Substitutions in a nanobody directed at an OmpR/PhoB-type domain

The target was an OmpR/PhoB-type domain-containing protein from Cellulomonas, and the sequence used may represent only one domain of it.

Target sequence: MTATTTDQRTLVVGDLELDEVSGEVTRAGDPIHLTPTERALLTYFMRNPRRVLSKRMILDRVWRDDRGGADGVVELYVSYLRRKIDRGRAPMLHTQRGIGYVLRPPL

The site was largely helical. Target residues G72, V73, L76, Y77 and Y80, together with the loop residue W63, offered a mostly nonpolar surface, while T35, T37, E38, R83 and K84 supplied polar and charged groups. The binder was a nanobody of 116 residues, numbered here sequentially rather than by an antibody scheme.

Starting sequence: EVQLVESGGGLVQPGRSLTLSCAASGFTVSDYIMGWYRQAPGKQRELVAAIRDDETVYADSVKGRFTISRDNAKNSIYLQMNSLRPEDTALYYCAAHSETTMEMYWGQGTQVTVSS

Modelled complex:
């Protein structure tokens, strides 16, 4: 009896929740407004919790048709996402210097 | 047609200042995330600064030295680069990013060389 779980899915990492159908995101029950690009990025992290994702992996997955090799756009959106999900709360989105980024539940 | 035209690059001595300009056409700069990126030979293109509405982001290596600004009336962005170092030598690109389509648009770049 798993058919309904594939049709309606909420991603959960710690107190961060993302409804894949509606696109609604909450941190500790507080709504967070994300742009479509920010939501695509957060979705990828939440599907891979505790895994370090390289800038290349993120770029290929989220931007699909990358014509500039612009790792800096990943840095930009990680900065935007941190400001929305981590500011004023225990951090969840971490940098692994020289490797990439990882989303972990808060301590 | 979307175009981004950078200007203001050149050869400068360490410790000096330079202002880069980027004139946009085919879209309104206030509707996009506008940014400056740079690429040194043999390195990947990296973020320098970006502006979304009134929110700015800077690379750690340039914080306190570089300032991005936007002039909506001229449909342009600028990068004021102070206290330039040899490590700032790179080809500097203006870029526009649509958050809704996820498209990136790039200029051709303007060279900045910081050397004695």
């Amino acid at each position: 009896m798993t058919a309904t779980t594939t049709d309606q899915r909420t991603l959960v990492v710690g107190d961060l929740e993302l409804d894949e159908v509606s696109g609604e995101v909450t941190r500790a029950g507080d709504p967070i407004h994300l742009t479509p690009t920010e939501r695509a990025l957060l979705t990828y992290f939440m599907r891979n919790p505790r895994r370090v994702l390289s800038k290349r992996m993120i770029l290929d997955r989220v931007w699909r048709d990358d014509r500039g090799g612009a790792d800096g756009v990943v840095e930009l959106y990680v900065s935007y996402l941190r400001r929305k999900i981590d500011r004023g709360r225990a951090p969840m989105l971490h940098t692994q210097r020289g490797i990439g980024y990882v989303l972990r539940p808060p301590l | 047609e979307v175009q981004l035209v950078e200007s203001g690059g050149g050869l400068v001595q360490p410790g000096r200042s330079l202002t880069l300009s980027c004139a946009a056409s085919g879209f309104t700069v206030s509707d996009y995330i506008m940014g400056w990126y740079r690429q040194a030979p043999g390195k990947q293109r990296e973020l320098v600064a970006a502006i979304r509405d009134d929110e700015t982001v800077y690379a750690d290596s340039v914080k306190g030295r570089f300032t991005i600004s936007r002039d909506n009336a001229k449909n342009s962005i600028y990068l004021q680069m102070n206290s330039l170092r040899p490590e700032d030598t790179a080809l500097y690109y203006c870029a526009a990013h649509s958050e809704t389509t996820m498209e990136m648009y790039w200029g051709q770049g303007t060279q900045v060389t910081v050397s004695s």

All structures and changes in binding described here were predicted computationally, and none was observed experimentally. Each variant was ranked against the template, meaning the best design up to that point, initially the starting sequence. Substitutions always refer to the binder.

Trial 1 combined A50M+E55D in CDR2, where A50 lay against target L76, and E55 touched target Y80 and formed a salt bridge with R83. The predicted call was a large reduction in binding. The variant could not be placed reliably, so crowding by methionine and the shorter reach of aspartate both remained possible causes.

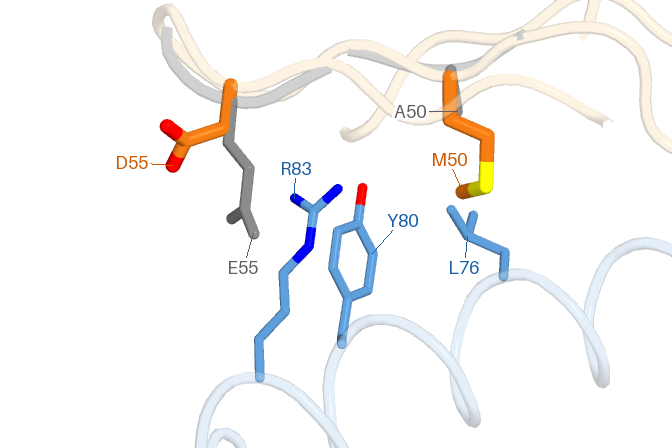
A50M+E55D laid onto the template's pose near target L76, Y80 and R83, with old side chains gray, new ones orange and target residues blue. Only one of the repeated predictions is pictured each time, with dashes for its possible hydrogen bonds; the description keeps to bonds found in a majority of the models.

Trial 2 tested V57D+H97Y. In CDR2, V57 touched target L76, S79 and Y80, while H97 in CDR3 rested on target W63 and Y77, hydrogen bonding to the latter. The pair appeared inconsequential for predicted binding. In a shifted pose, D57 hydrogen bonded to target S79, and Y97 bonded to target W63 and touched V73, L76 and Y77, so gains may have balanced losses.

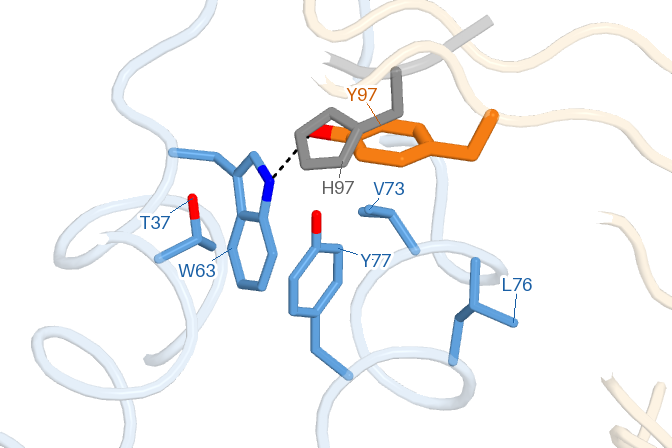
H97Y with target T37, W63, V73, L76 and Y77.

Trial 3, R52G, removed a CDR2 side chain that formed a salt bridge with target E38 and lay on Y80, close to the like charge of K84. The model classified the mutant as affinity-reducing. No dependable pose emerged, but losing the ion pair and packing probably outweighed any relief from repulsion.

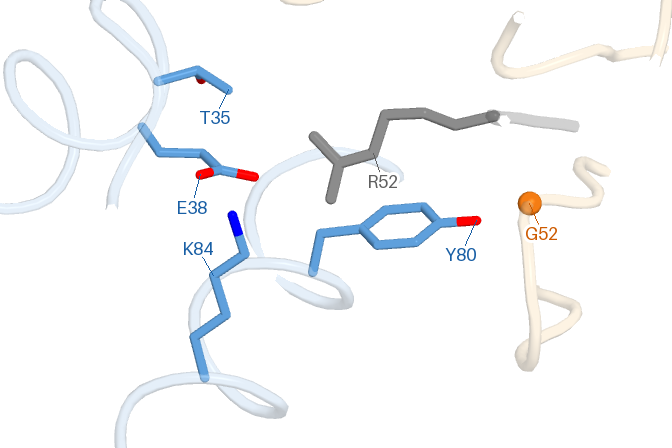
R52G with target T35, E38, Y80 and K84.

Trial 4, V57S, replaced the valine against target L76, S79 and Y80. Introducing serine gave essentially no shift in predicted binding. S57 hydrogen bonded to target R83, which may have compensated for the lost nonpolar contact.

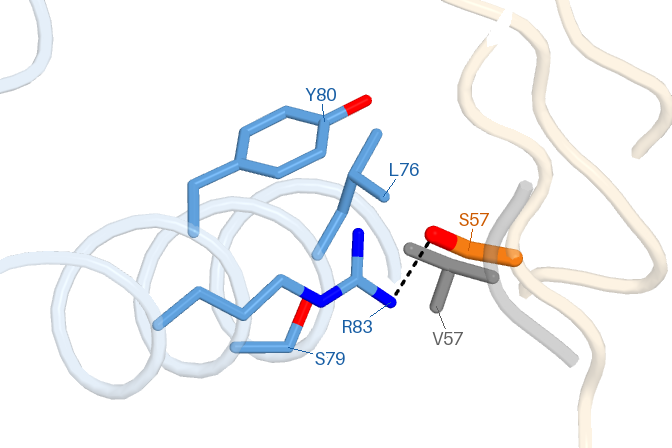
V57S with target L76, S79, Y80 and R83.

Trial 5 examined M104F, at a CDR3 position touching target V73. The prediction was that binding stayed about the same. Phenylalanine also met V73, suggesting that either hydrophobic side chain could serve.

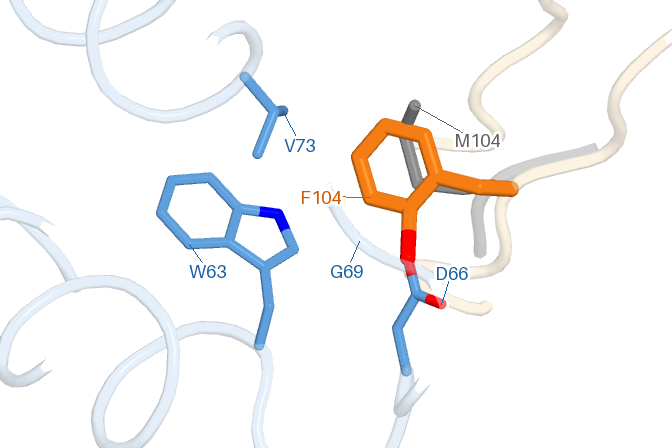
M104F with target W63, D66, G69 and V73.

Trial 6 joined H97M+E99W in CDR3. H97 contacted target W63 and Y77, while E99 hydrogen bonded to target T35 and Y77 and, through its backbone, to T37. The pair appeared severely detrimental to modelled binding and yielded no trustworthy pose. A bulky indole plausibly suited this cluster of hydroxyls less well than a carboxylate did.

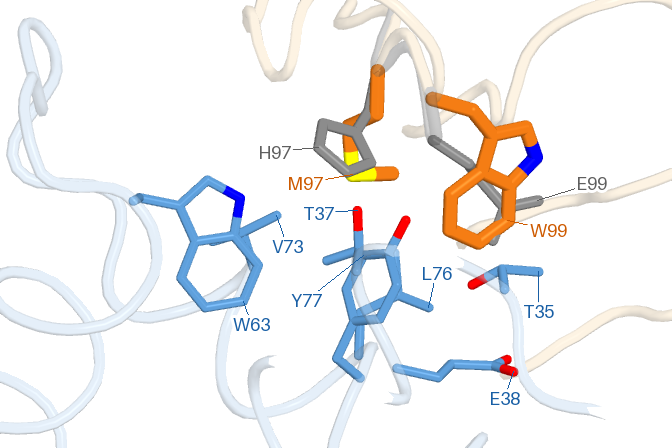
H97M+E99W laid onto the template's pose near target T35, T37, W63 and Y77.

Trial 7 made H97M alone, exchanging the histidine on target W63 and Y77 for a flexible, nonpolar residue. This mutant was classified as affinity-enhancing in the prediction and became the template. M97 settled against target L76 and Y77 in a shifted pose, and framework residues Y37 and L47 gained hydrogen bonds with target G72 and E75, respectively. Methionine may have fitted the hydrophobic surface well enough to repay the loss of histidine's hydrogen bond. The result also implicated E99W in the preceding decline.

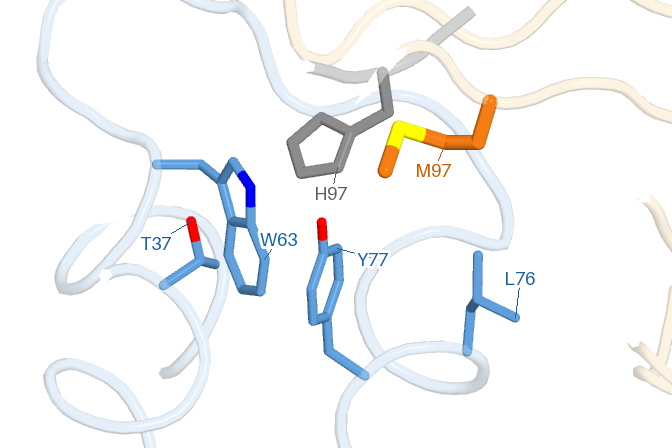
H97M with target T37, W63, L76 and Y77.

Trial 8 tested A50F+M102Q. A50 now only grazed target L76 and Y80, and M102 in CDR3 rested on target T37 and W63. Introducing both brought a steep decline in predicted binding, with no reliable placement of the binder. Phenylalanine may have been too large, although its effect could not be separated from that of glutamine.

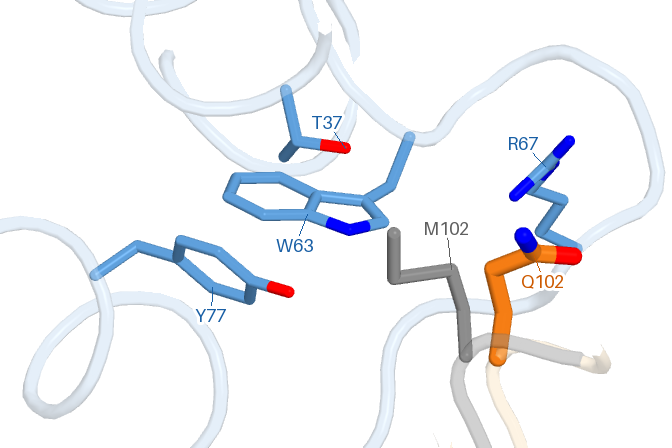
M102Q laid onto the template's pose near target T37, W63, R67 and Y77.

Trial 9, M102R, replaced the same methionine on target T37 and W63. The predicted call was reduced binding. R102 still touched target W63 and hydrogen bonded to T37 and the V62 backbone, while binder E103 gained a salt bridge with target R67. These added contacts did not explain the decline.

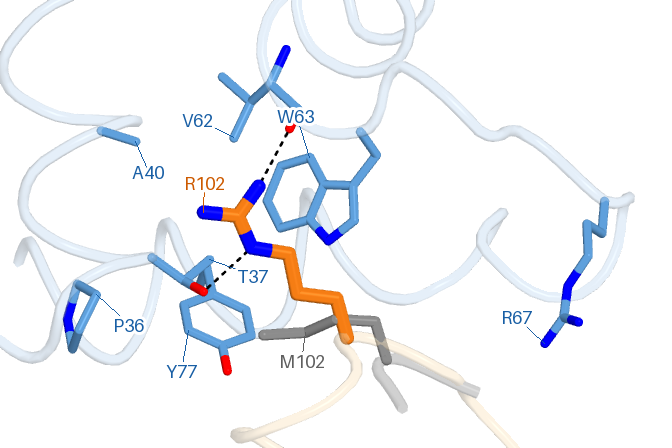
M102R with target T37, V62, W63 and R67.

Trial 10 combined T56I+M102R. T56 in CDR2 hydrogen bonded through its backbone to target R83, and M102 lay on target T37 and W63. The pair appeared beneficial to predicted binding, and both substitutions were carried forward. I56 kept the backbone bond, while R102 touched target T37 and W63 and bonded to the V62 backbone. The pose shifted, bringing framework Y37 onto target V73 and framework Q44 onto target D71. Since M102R alone had ranked lower, T56I made the difference in this background, perhaps by altering how the binder sat, but it was never tested by itself.

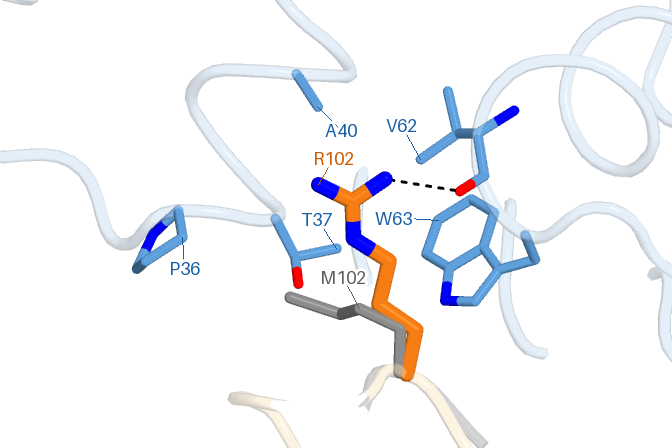
M102R with target T37, V62 and W63, the earlier binder laid onto the new pose.

Trial 11 made E99D+R102Y. E99 hydrogen bonded with target T35, T37 and Y77, and R102 engaged target T37, W63 and the V62 backbone. The computed classification was strongly affinity-reducing. D99 retained only the bond to Y77, and Y102 touched T37 and W63 without bonding to V62. The thinning of polar contacts at both positions probably loosened CDR3.

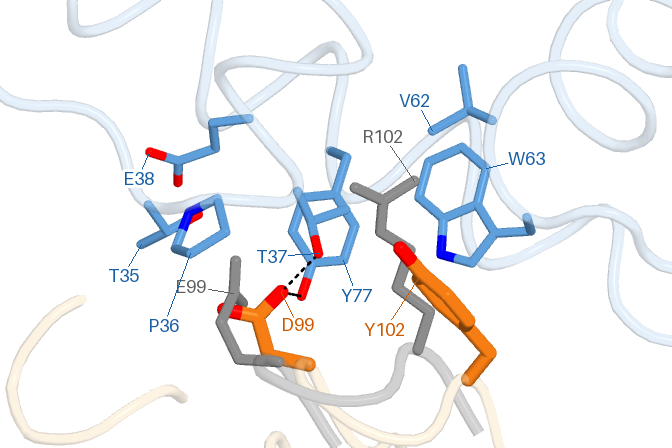
E99D+R102Y with target T35, T37, V62, W63 and Y77.

Trial 12, V57Y, enlarged a side chain that lay against target L76 and Y80. Introducing tyrosine produced a large decline in expected binding. Y57 met target L76 and S79 instead, and framework Y37, Q44 and R45 lost contacts. The ring may have been too bulky for a position that had earlier accepted serine.

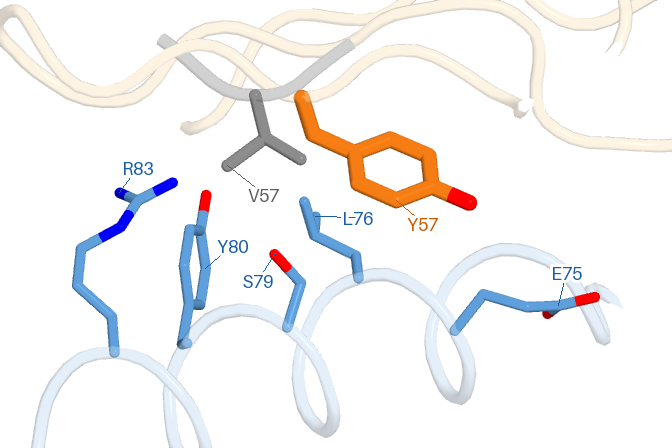
V57Y with target E75, L76, S79, Y80 and R83.

Trial 13 examined A50I+R102Y, altering the alanine on target L76 and the arginine on target T37, V62 and W63. The prediction was much weaker binding, and no credible pose was obtained. Every enlargement of position 50 had ended this way, suggesting limited room, although each had come with a second substitution.

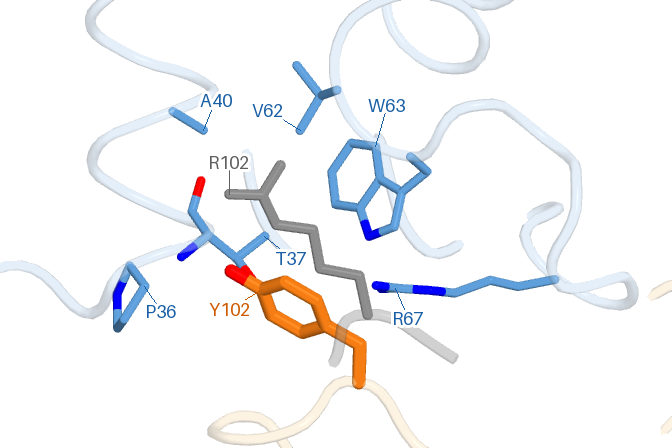
R102Y with target T37, V62, W63 and R67.

Trial 14 tested I56R+R102Y. The I56 backbone bonded to target R83, and R102 contacted target T37, V62 and W63. The pair appeared detrimental to predicted binding. In a shifted pose, R56 preserved the backbone bond, and Y102 hydrogen bonded to target T37 and spread over W63, R67 and Y77. This broader contact perhaps failed to replace the bond to V62, or the new arginine was unfavorable near R83.

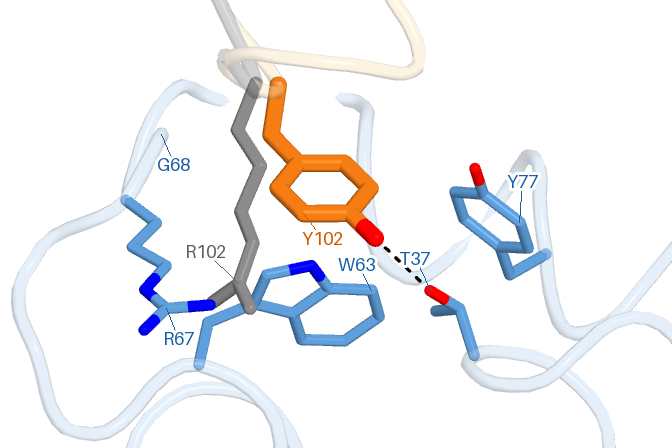
R102Y with target T37, W63, R67 and Y77, the earlier binder laid onto the new pose.

Trial 15 joined S98N+E99D in CDR3. S98 had no persistent contact with the target, whereas E99 bonded with target T35, T37 and Y77. The model classified this mutant as affinity-enhancing, and it became the template. N98 likewise made no lasting contact, but D99 kept the glutamate's hydrogen bonds and added others to the side chain and backbone of target T37. Binder R102 also gained a bond to T37. The shorter carboxylate may have allowed a tighter network, but this had not formed in trial 11, so it probably depended on N98, R102 or both.

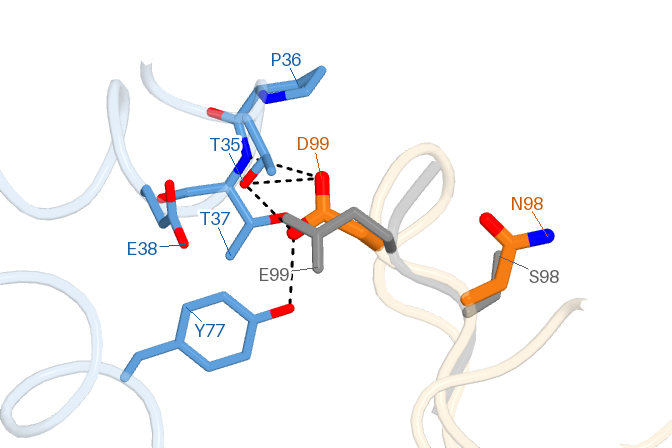
S98N+E99D with target T35, P36, T37, E38 and Y77.

Trial 16, Y105W, changed a CDR3 residue with no stable target contact. Introducing tryptophan left predicted binding about where it was. The new ring also found no regular partner, which probably accounted for its neutrality.

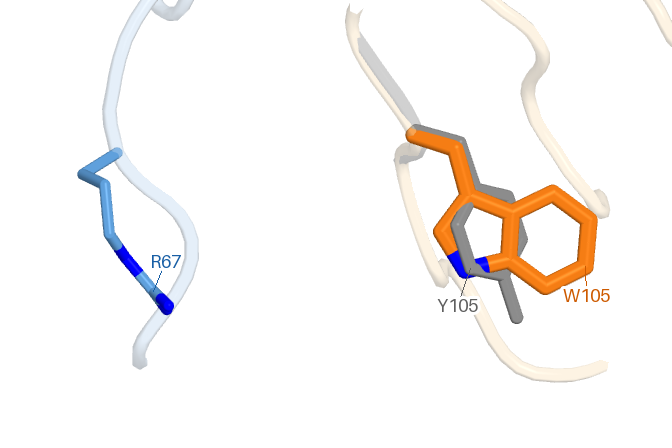
Y105W with target R67.

Trial 17 examined V57D+M97F, where V57 touched target L76 and Y80, and M97 touched target W63 and Y77. The predicted call was a reduction in binding. D57 formed a salt bridge with target R83 but left Y80, and F97 added contact with target V73. Framework Q44 and R45 meanwhile lost contacts with target A70, D71 and G72, a loss that may have outweighed the local gains.

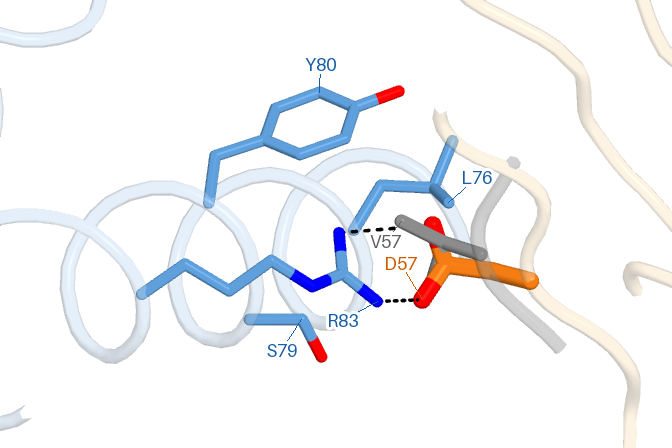
V57D with target L76, S79, Y80 and R83.

Trial 18, R52Y, replaced the arginine that paired with target E38 and lay on Y80. It appeared highly detrimental to computed binding. Y52 stayed on Y80 and bonded to it through the backbone, but the salt bridge disappeared, along with framework contacts from Q44 and R45. Taken with R52G, this suggested that the positive charge mattered and that bulk could not substitute for it.

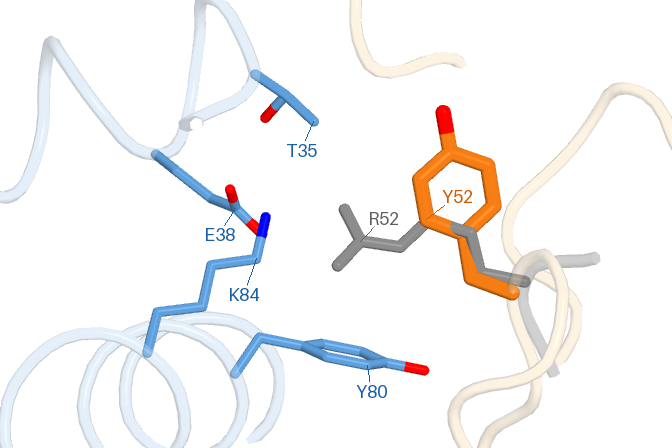
R52Y with target T35, E38, Y80 and K84.

Trial 19 combined R52I+V57D, changing the arginine on target E38 and Y80 and the valine on target L76 and Y80. The predicted classification was strongly affinity-reducing. I52 still touched Y80, and D57 hydrogen bonded to target S79 and paired with R83. This new salt bridge apparently could not offset the loss of the one to E38 and of the valine's packing.

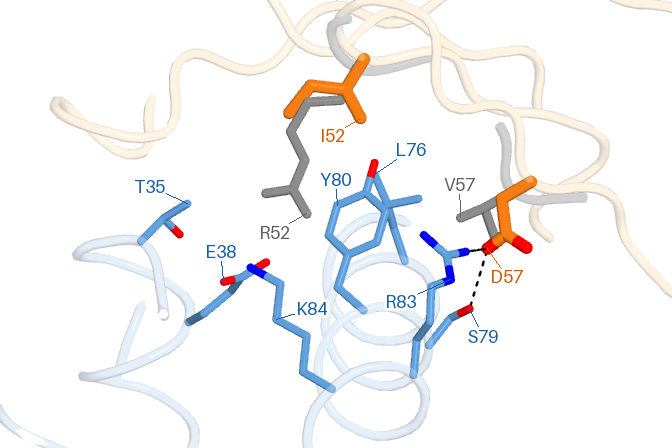
R52I+V57D with target E38, L76, S79, Y80 and R83.

The highest-ranked design of the series was that of trial 15, carrying T56I+H97M+S98N+E99D+M102R. Its predicted binding was far better than that of the starting sequence, and its interface was modelled with confidence.

Final sequence: EVQLVESGGGLVQPGRSLTLSCAASGFTVSDYIMGWYRQAPGKQRELVAAIRDDEIVYADSVKGRFTISRDNAKNSIYLQMNSLRPEDTALYYCAAMNDTTREMYWGQGTQVTVSS

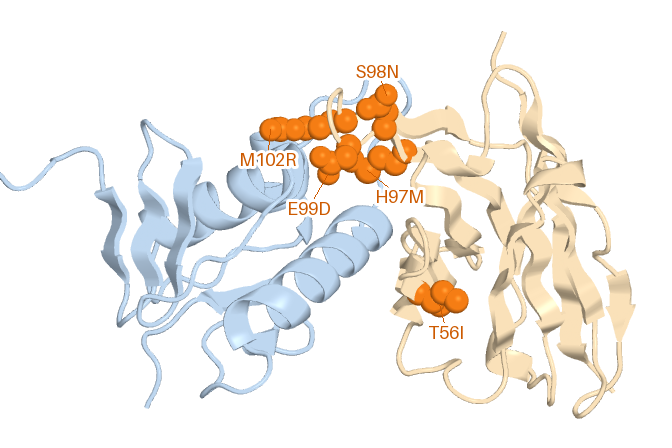
The final complex, with the target pale blue, the binder pale orange and side chains that differ from the start as orange spheres.

Overall, the predictions favored a binder that covered the target's nonpolar surface and met its polar groups with matching partners. In CDR2, that meant arginine at 52 for target E38 and Y80, with E55 retained opposite target R83. It also meant compact side chains at 50 and 57 against target L76, and isoleucine at 56 when paired with R102. In CDR3, they favored a flexible, nonpolar methionine at 97 against target W63 and Y77, and a carboxylate at 99 among the hydroxyls of target T35, T37 and Y77. Aspartate served best there when accompanied by N98 and by R102, which reached target T37 and the V62 backbone. Position 104 accepted either hydrophobic residue tested against target V73, and framework Y37, Q44, R45 and L47 completed the interface along target A70 to L76.

The predictions argued against removing the charge at 52 and against large aromatic residues at 57 or 99. Larger residues at 50 and tyrosine at 102 were also disfavored, though only on the evidence of paired substitutions. Added local contacts did not by themselves improve predicted binding, and several variants that gained them while losing framework contacts ranked lower.